Student: The target is a DUF6292 domain-containing protein from Actinomycetes.

Target sequence: MPSRRPHPPLDAVWEYLAEVTGTLGVGLESCTVDQDSPVSAYVALDGEFRAHPGRDTALLWNEIHGWAAAIETHSGEDLIVVRYLGGNTIAPPAVQVAHFVKALRENADPPGRRTPPLLRPPDLAALLEGRPSAKARRPTR

Starting nanobody, numbered sequentially rather than by an antibody scheme: QLQLVESGGGLVQAGGSMRLSCAASRNVIISYMGWHRQAPGKQRELVAKIILDETDYADSVKGRFTISRDNTKNTVYLQMNSLKVEDTAVYYCAAFDPETFRTYWGQGTQVTVSS

Folding the sequences together gives this model.
Amino acid sequence: MPSRRPHPPLDAVWEYLAEVTGTLGVGLESCTVDQDSPVSAYVALDGEFRAHPGRDTALLWNEIHGWAAAIETHSGEDLIVVRYLGGNTIAPPAVQVAHFVKALRENADPPGRRTPPLLRPPDLAALLEGRPSAKARRPTR
Amino acid sequence: QLQLVESGGGLVQAGGSMRLSCAASRNVIISYMGWHRQAPGKQRELVAKIILDETDYADSVKGRFTISRDNTKNTVYLQMNSLKVEDTAVYYCAAFDPETFRTYWGQGTQVTVSS
């Protein structure tokens, strides 16, 4: 029998991805989540990054490094990270992720960093549940 | 491609000690490295992890197991003390490669604790 993934924090990750993908204009069918440590996600993108014409593009996320932009190899089985978003959180507002993607599409030398940031939260579920994004969530200041 | 080679497993009596090693083919200092284990009939579980010198442990091994690394050898260690029969499992090393955004796993090494 296939093993079932526990709902939290998987539910919280999917909820955050829904906010990000909604802002990006892609569906959740373009996403996968891997619950093994470190928790990670993949989001297939349309379009191309300016510096990498002709390559399929994706966003990657994990609980340690946050968001990264990647291109796919010819086989489609491997990814190459081209930029990490950076900043001070693994779960920035969805508009910040959208701005990052837009900058990658428009600029040959986009923002972000080539080295992975270290953004480890002490409790992934608490971080994701504390985001200021939904009326059912705890208010932010 | 990142390659991981585990060593150090074997048979040990309860109460004894054992050190596992995991040699990485590339420097992974700023990436996730961890030890997992899988006992027969159970799901694989995290035992210990290290990220930029910060360590974390499963409750069942706190105070008995220590993860450490030697950056000059690209090697991560798991020192296991006060071993119990319930620590019997295949132990896997895992490391995250930020260039490919993938976690790589070693082949596993058997640890058997006899009473």
């Amino acid at each position: 029998m296939p093993s079932r993934r526990p709902h939290p924090p998987l539910d919280a990750v999917w909820e955050y991805l829904a906010e990000v993908t909604g802002t990006l204009g892609v569906g959740l069918e373009s996403c996968t989540v891997d619950q093994d440590s470190p928790v990670s996600a993949y989001v297939a993108l349309d379009g191309e990054f300016r510096a990498h014409p002709g390559r399929d593009t994706a966003l990657l996320w994990n609980e340690i490094h946050g968001w990264a932009a990647a291109i796919e190899t010819h086989s489609g089985e491997d990814l190459i990270v081209v930029r990490y978003l950076g900043g001070n959180t693994i779960a920035p507002p969805a508009v910040q992720v959208a701005h990052f993607v837009k900058a990658l599409r428009e600029n040959a030398d986009p923002p972000g960093r080539r080295t992975p940031p270290l953004l480890r939260p002490p409790d992934l579920a608490a971080l994701l549940e504390g985001r200021p994004s939904a009326k059912a969530r705890r208010p932010t200041r | 491609q990142l390659q991981l080679v585990e060593s150090g497993g074997g048979l040990v009596q309860a109460g004894g000690s054992m050190r596992l090693s995991c040699a990485a083919s590339r420097n992974v200092i700023i990436s996730y490295m961890g030890w997992h284990r899988q006992a027969p009939g159970k799901q694989r579980e995290l035992v210990a992890k290290i990220i930029l010198d910060e360590t974390d442990y499963a409750d069942s091994v706190k105070g008995r197991f220590t993860i450490s690394r030697d950056n000059t050898k690209n090697t991560v260690y798991l020192q296991m003390n006060s071993l119990k029969v319930e620590d019997t499992a295949v132990y896997y090393c895992a490391a995250f490669d930020p260039e490919t955004f993938r976690t790589y796993w070693g082949q596993g090494t058997q640890v058997t604790v006899s009473s």

Every structure and every effect on binding here is computed from a model's assessment of the interface, not measured.

What does K49->S do in the nanobody?

Tutor: It is predicted to destabilize the complex. K49, in CDR2, has no steady contact with the target, yet the serine variant cannot be placed with confidence. The contacts don't explain the loss, and the starting design remains the current lead.

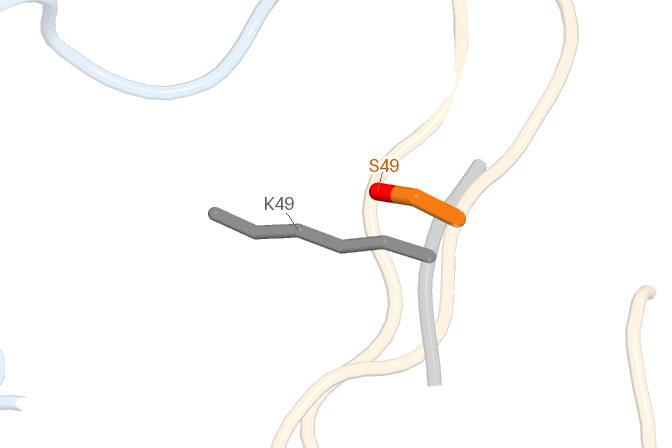
K49->S, with the old side chain gray and the new one orange; target residues, blue in other close-ups, are too distant to draw. Dashes in these pictures mark polar contacts in a single prediction; the text follows the consensus of the predictions, so the two can differ.

Student: What about Y32->T + E99->I + F101->M?

Tutor: That variant is predicted to destabilize the complex greatly, leaving no reliable pose. In the current lead, Y32 in CDR1 rests on the target's S37, P38 and I64. In CDR3, E99 forms a backbone-to-backbone hydrogen bond with target V81, and F101 nestles among target L60, W61, N62, A68, V81 and Y84. Losing two aromatic rings probably costs packing, but no single substitution can be blamed.

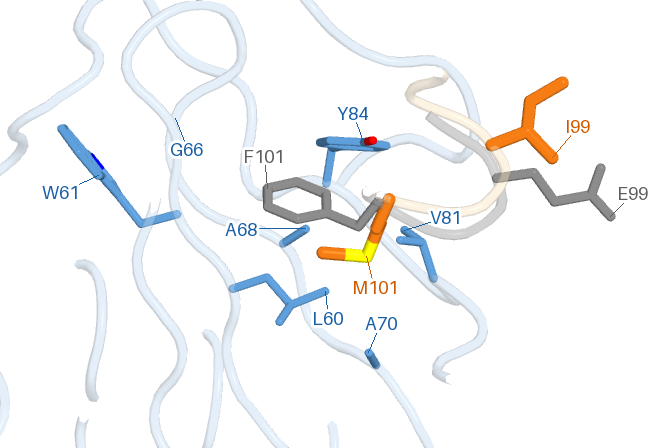
F101->M and E99->I laid onto the earlier pose, near target L60, W61, V81 and Y84.

Student: And F101->K alone?

Tutor: Strong destabilization is predicted, with no dependable binding mode. The phenyl ring occupies a largely hydrophobic pocket, where lysine would presumably bury a charge with nothing to balance it.

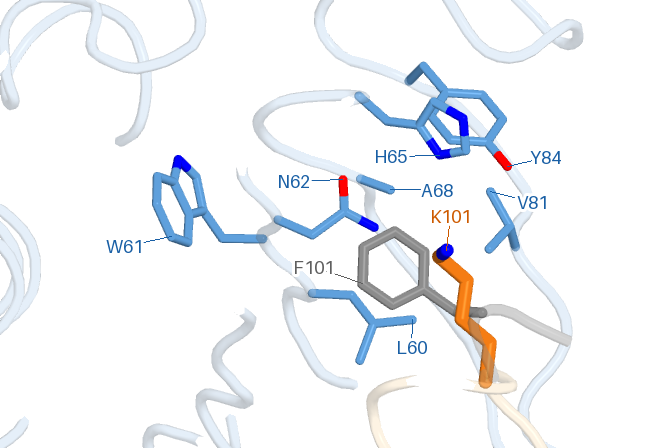
F101->K among target L60, W61, N62, V81 and Y84.

Student: How does I51->W fare?

Tutor: It is predicted to destabilize the complex. I51 in CDR2 lies against target I64, while the tryptophan variant has no clear placement. The large ring may not fit where isoleucine does.

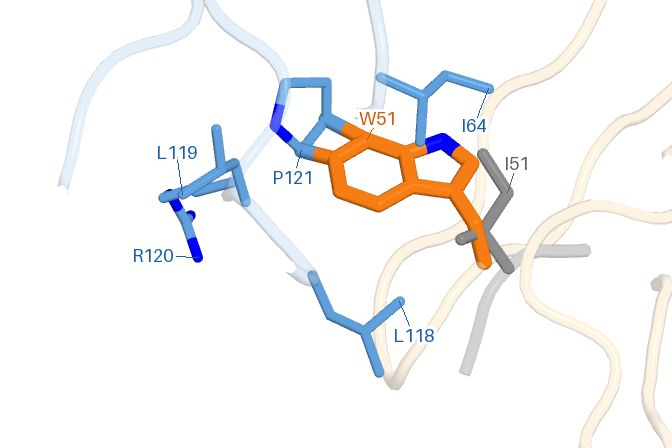
I51->W beside target I64, L118 and R120.

Student: What is the effect of F101->A?

Tutor: Alanine is predicted to destabilize the complex, and the nanobody's position becomes uncertain. A methyl group cannot span the pocket from target L60 and W61 to V81 and Y84 as the ring does. The penalty is milder than with lysine, which suggests that leaving the pocket empty costs less than putting a charge in it.

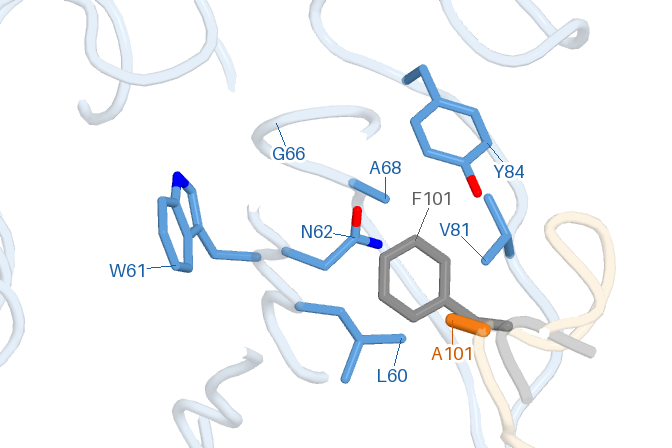
F101->A among target L60, W61, A68, V81 and Y84.

Student: What happens with I51->W + P98->N?

Tutor: The pair is predicted to destabilize the complex severely, and the pose is again uncertain. P98 in CDR3 touches target P116 and hydrogen-bonds through its backbone to target Y84. The drop exceeds that of I51->W alone, suggesting that proline contributes, perhaps by holding the loop in shape.

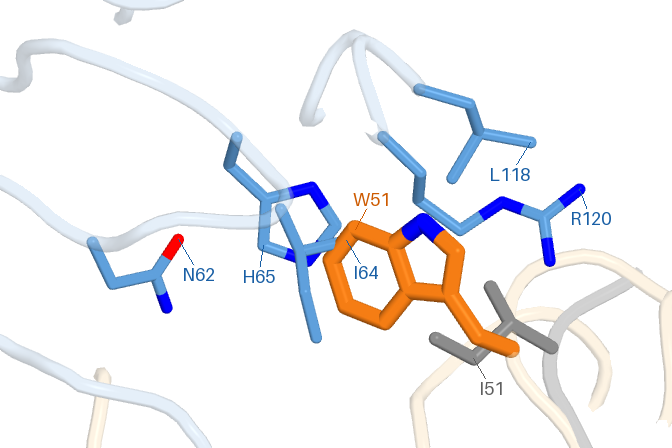
I51->W laid onto the earlier pose, near target I64, H65, L118 and R120.

Student: And F101->W?

Tutor: This substitution is predicted to stabilize the complex, and the variant becomes the current lead. W101 keeps the contacts with target L60, W61, N62, A68 and V81, and trades Y84 for H65. The larger ring probably fills the pocket more completely while staying aromatic and uncharged.

Elsewhere, the nanobody's P98 now meets target H65. Its K49 gains a hydrogen bond to target S37, though it also comes close to the like charge of target R120.

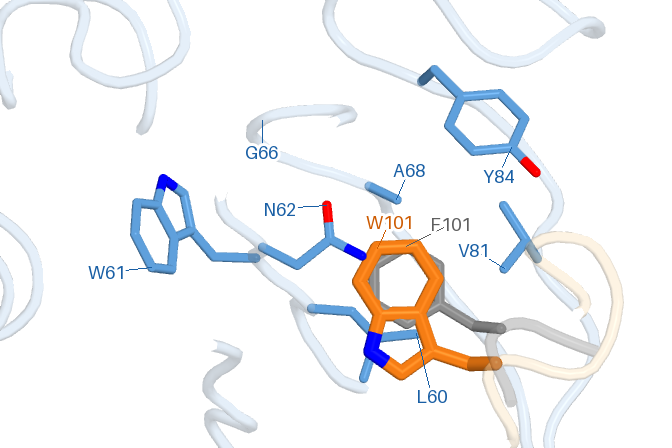
F101->W among target L60, W61, N62, A68, V81 and Y84.

Student: With W101 in place, what does S31->L do?

Tutor: The prediction is a destabilized complex, so serine stays. In the current lead, S31 of CDR1 sits against target I64 and hydrogen-bonds to target H65. Leucine gives up both and touches target L118 instead. The close approach of the nanobody's K49 to target R120 also disappears, but apparently neither change makes up for what the small polar residue provides.

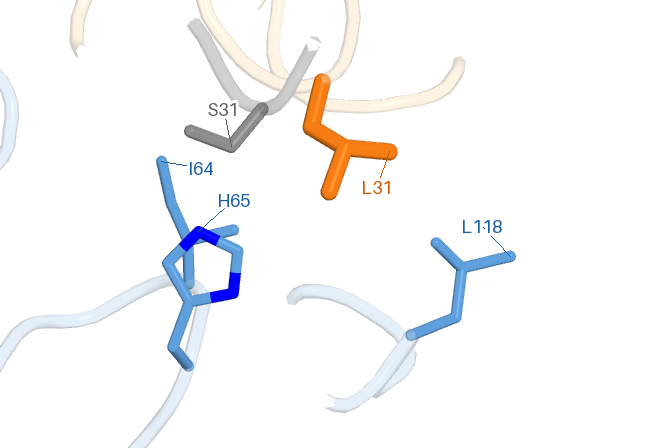
S31->L near target I64, H65 and L118.

Student: How about E99->Y + T100->I?

Tutor: Together they are predicted to stabilize the complex, and both enter the current lead. Y99 retains the backbone hydrogen bond with target V81 and adds packing against target P116. I100, like the threonine before it, only grazes target L79.

Around them, the nanobody's I30 reaches target P116 and W101 picks up target L79 and Y84. F96 loses target P38, P98 loses target H65, and K49 is no longer close to target R120. An aromatic ring against proline is a plausible source of the gain, but the two substitutions are not tested separately.

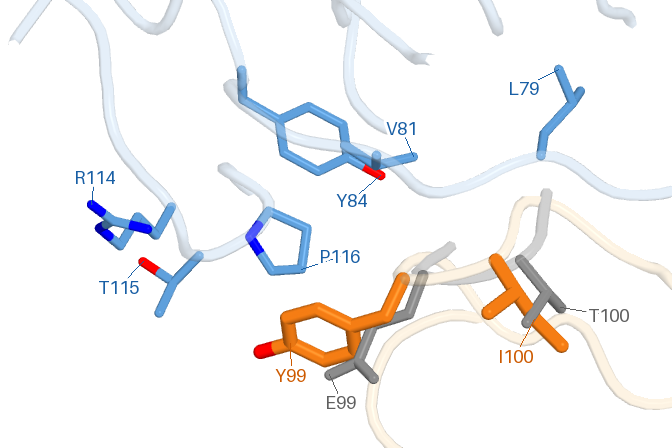
E99->Y + T100->I beside target L79, V81, Y84 and P116.

Student: What comes of E54->D?

Tutor: Predicted stability is about unchanged, and the current lead keeps glutamate. E54 in CDR2 forms a salt bridge with target R120. The shorter aspartate preserves it and also packs against that arginine, while the nanobody's I30 loses touch with target P116. Either acid seems able to do the same job.

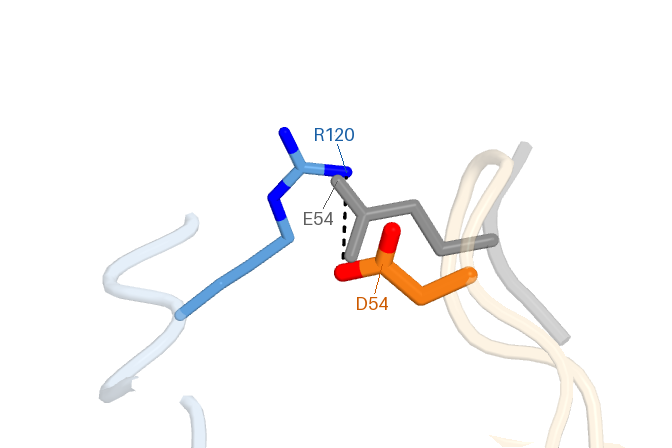
E54->D next to target R120.

Student: And E54->D + F96->Y + R102->K?

Tutor: This combination is predicted to destabilize the complex sharply, with no trustworthy pose. In the current lead's CDR3, F96 lightly brushes target N62 and H65, and R102 makes a salt bridge with target D78. Since E54->D alone is neutral, suspicion falls on the other two. Tyrosine's hydroxyl may lack room, or lysine may not reproduce the hydrogen-bonding geometry of arginine. Substitutions that look conservative can still be costly.

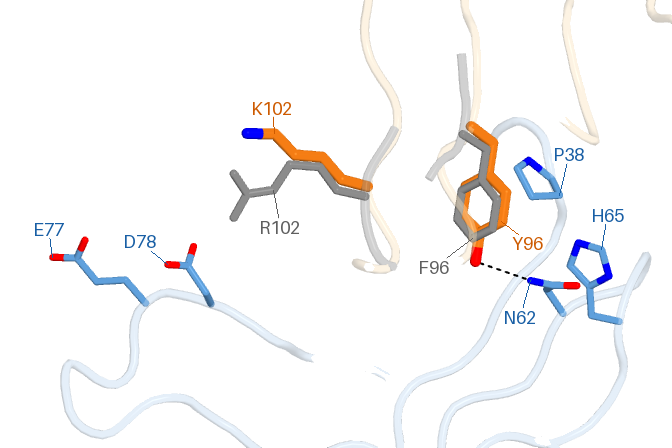
F96->Y and R102->K near target P38, N62, H65 and D78.

Student: What does E54->Y do?

Tutor: Tyrosine is predicted to stabilize the complex, so it joins the current lead. The salt bridge with target R120 goes, and Y54 lies against target P121 instead. Meanwhile the nanobody's K49 gains a salt bridge with target E63. The new packing and the new ion pair may together outweigh the old one, so this position does not seem to need an acid.

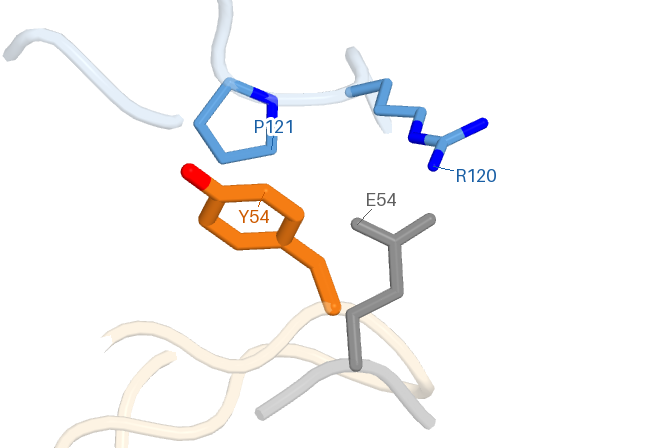
E54->Y beside target R120 and P121.

Student: How does P98->H turn out?

Tutor: A large destabilization is predicted. Histidine keeps both the backbone hydrogen bond to target Y84 and the contact with target P116. Its neighbour Y99 exchanges target P116 for I80, and the nanobody's H36 meets target S37. These modest changes hardly account for so large a loss. One possibility, consistent with the variant containing P98->N, is that proline's rigid backbone holds CDR3 ready for binding.

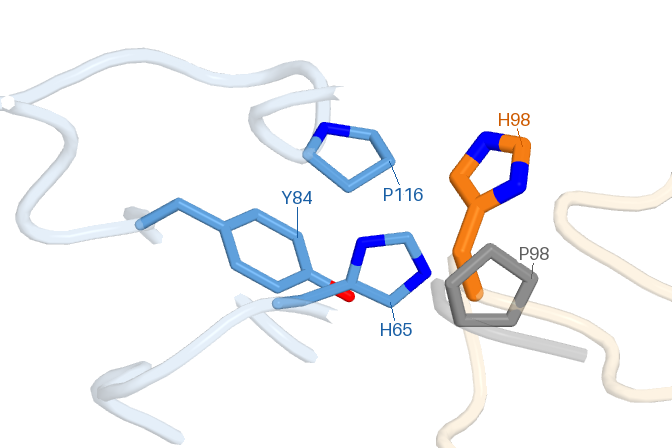
P98->H near target H65, Y84 and P116.

Student: What about I51->T + Y54->V?

Tutor: The complex is predicted to be about as stable as before, and neither substitution is carried forward. T51 still touches target I64 and also reaches P121, while V54 keeps tyrosine's contact with target P121. At least in combination, these smaller branched side chains appear to cover that surface well enough.

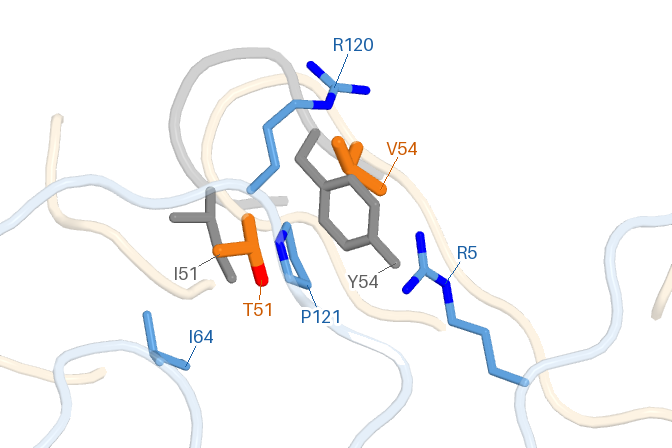
Y54->V and I51->T near target I64, R120 and P121.

Student: And S31->Y + F96->M?

Tutor: They are predicted to destabilize the complex heavily, and no convincing placement emerges. Both original residues engage target H65, S31 by a hydrogen bond and F96 by packing. A bulky tyrosine and a flexible methionine could disturb that arrangement from two sides, although their shares of the loss cannot be separated.

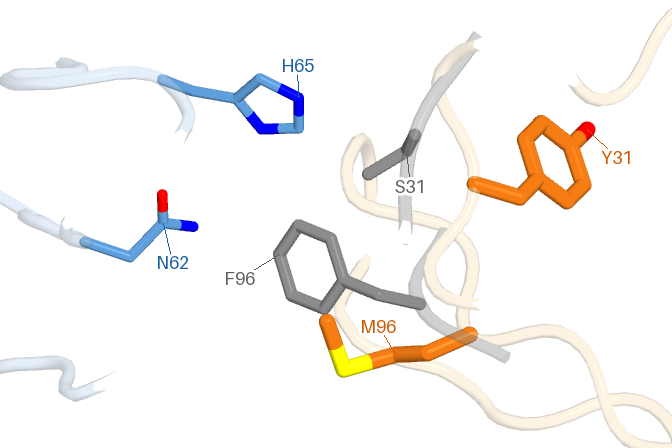
F96->M and S31->Y beside target N62 and H65.

Student: What is the result of I30->L + K49->S + L52->Y?

Tutor: The trio is predicted to stabilize the complex and becomes part of the current lead. The substituted residues themselves lose contacts. I30 in CDR1 skims target H65, P116 and L118, whereas L30 has no lasting partner. S49 gives up lysine's hydrogen bond to target S37 and its salt bridge with target E63. Y52 in CDR2 only brushes target L118, on which leucine rests.

However, the pose shifts, bringing the nanobody's I51 and Y54 onto target L118, and the gain may come from this repacking. No one substitution can take the credit. K49->S alone is unfavourable in the starting design, so either its effect depends on context or its companions outweigh it.

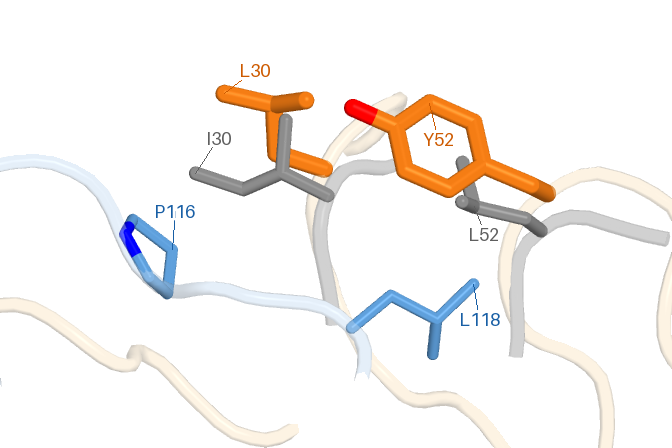
L52->Y and I30->L near target P116 and L118.

Student: What does W101->M do?

Tutor: Methionine is predicted to destabilize the complex greatly, leaving the pose unresolved, so tryptophan stays. W101 is surrounded by target L60, W61, N62, L79, V81 and Y84. Methionine is hydrophobic but slim and flexible. Taken with the alanine and lysine variants, this suggests that the pocket needs a broad, flat ring.

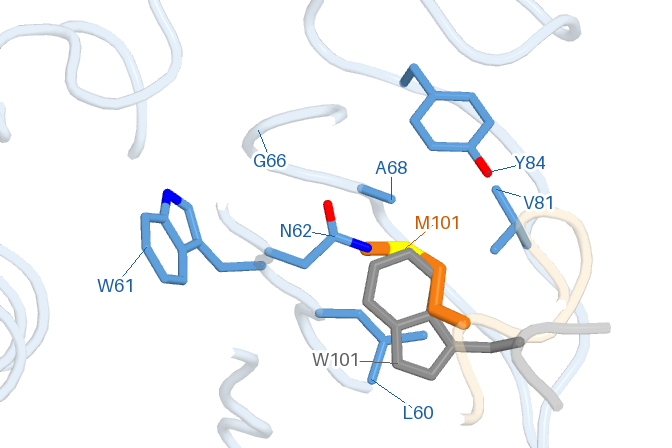
W101->M among target L60, W61, N62, V81 and Y84.

Student: Which design comes out best overall?

Tutor: The current lead, which carries I30->L + K49->S + L52->Y + E54->Y + E99->Y + T100->I + F101->W. It is predicted to form a far more stable complex than the starting nanobody, and its interface is modelled with confidence.

Final sequence: QLQLVESGGGLVQAGGSMRLSCAASRNVILSYMGWHRQAPGKQRELVASIIYDYTDYADSVKGRFTISRDNTKNTVYLQMNSLKVEDTAVYYCAAFDPYIWRTYWGQGTQVTVSS

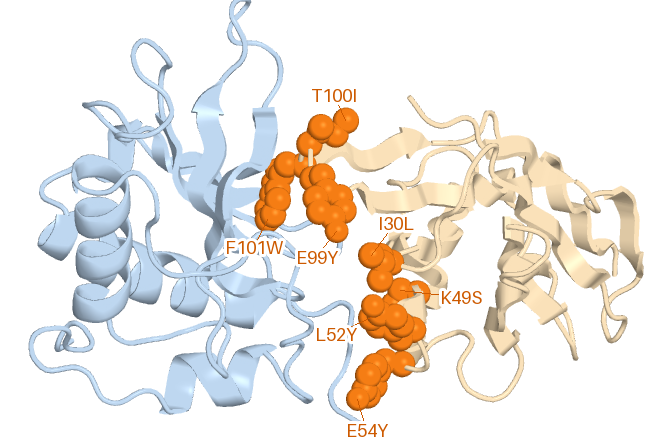
The whole final complex, with the target pale blue, the nanobody pale orange and the side chains that differ from the start as orange spheres.

Student: So what does this target want from a binder?

Tutor: The predictions favor an interface anchored by CDR3. Position 101 does best with a large aromatic, tryptophan ahead of phenylalanine, in the pocket lined by target L60, W61, N62, L79, V81 and Y84. Next to it, P98 and Y99 make backbone hydrogen bonds to target Y84 and V81 respectively, and both rest on target P116. F96 against target H65 and R102 paired with target D78 look worth keeping, though they are only ever changed in combinations.

Outside CDR3, the predictions favor a small polar serine at 31 and packing across target P38, I64 and L118, supplied by Y32, I51 and Y54. Position 54 is fairly tolerant and needs no charge. In the final model, framework L46 also touches target S37 and D56 forms a salt bridge with target R4, but no variant tests either.

The predictions argue against a charged, tiny or flexible side chain at 101, against replacing proline at 98, and against added bulk at 31 or 51.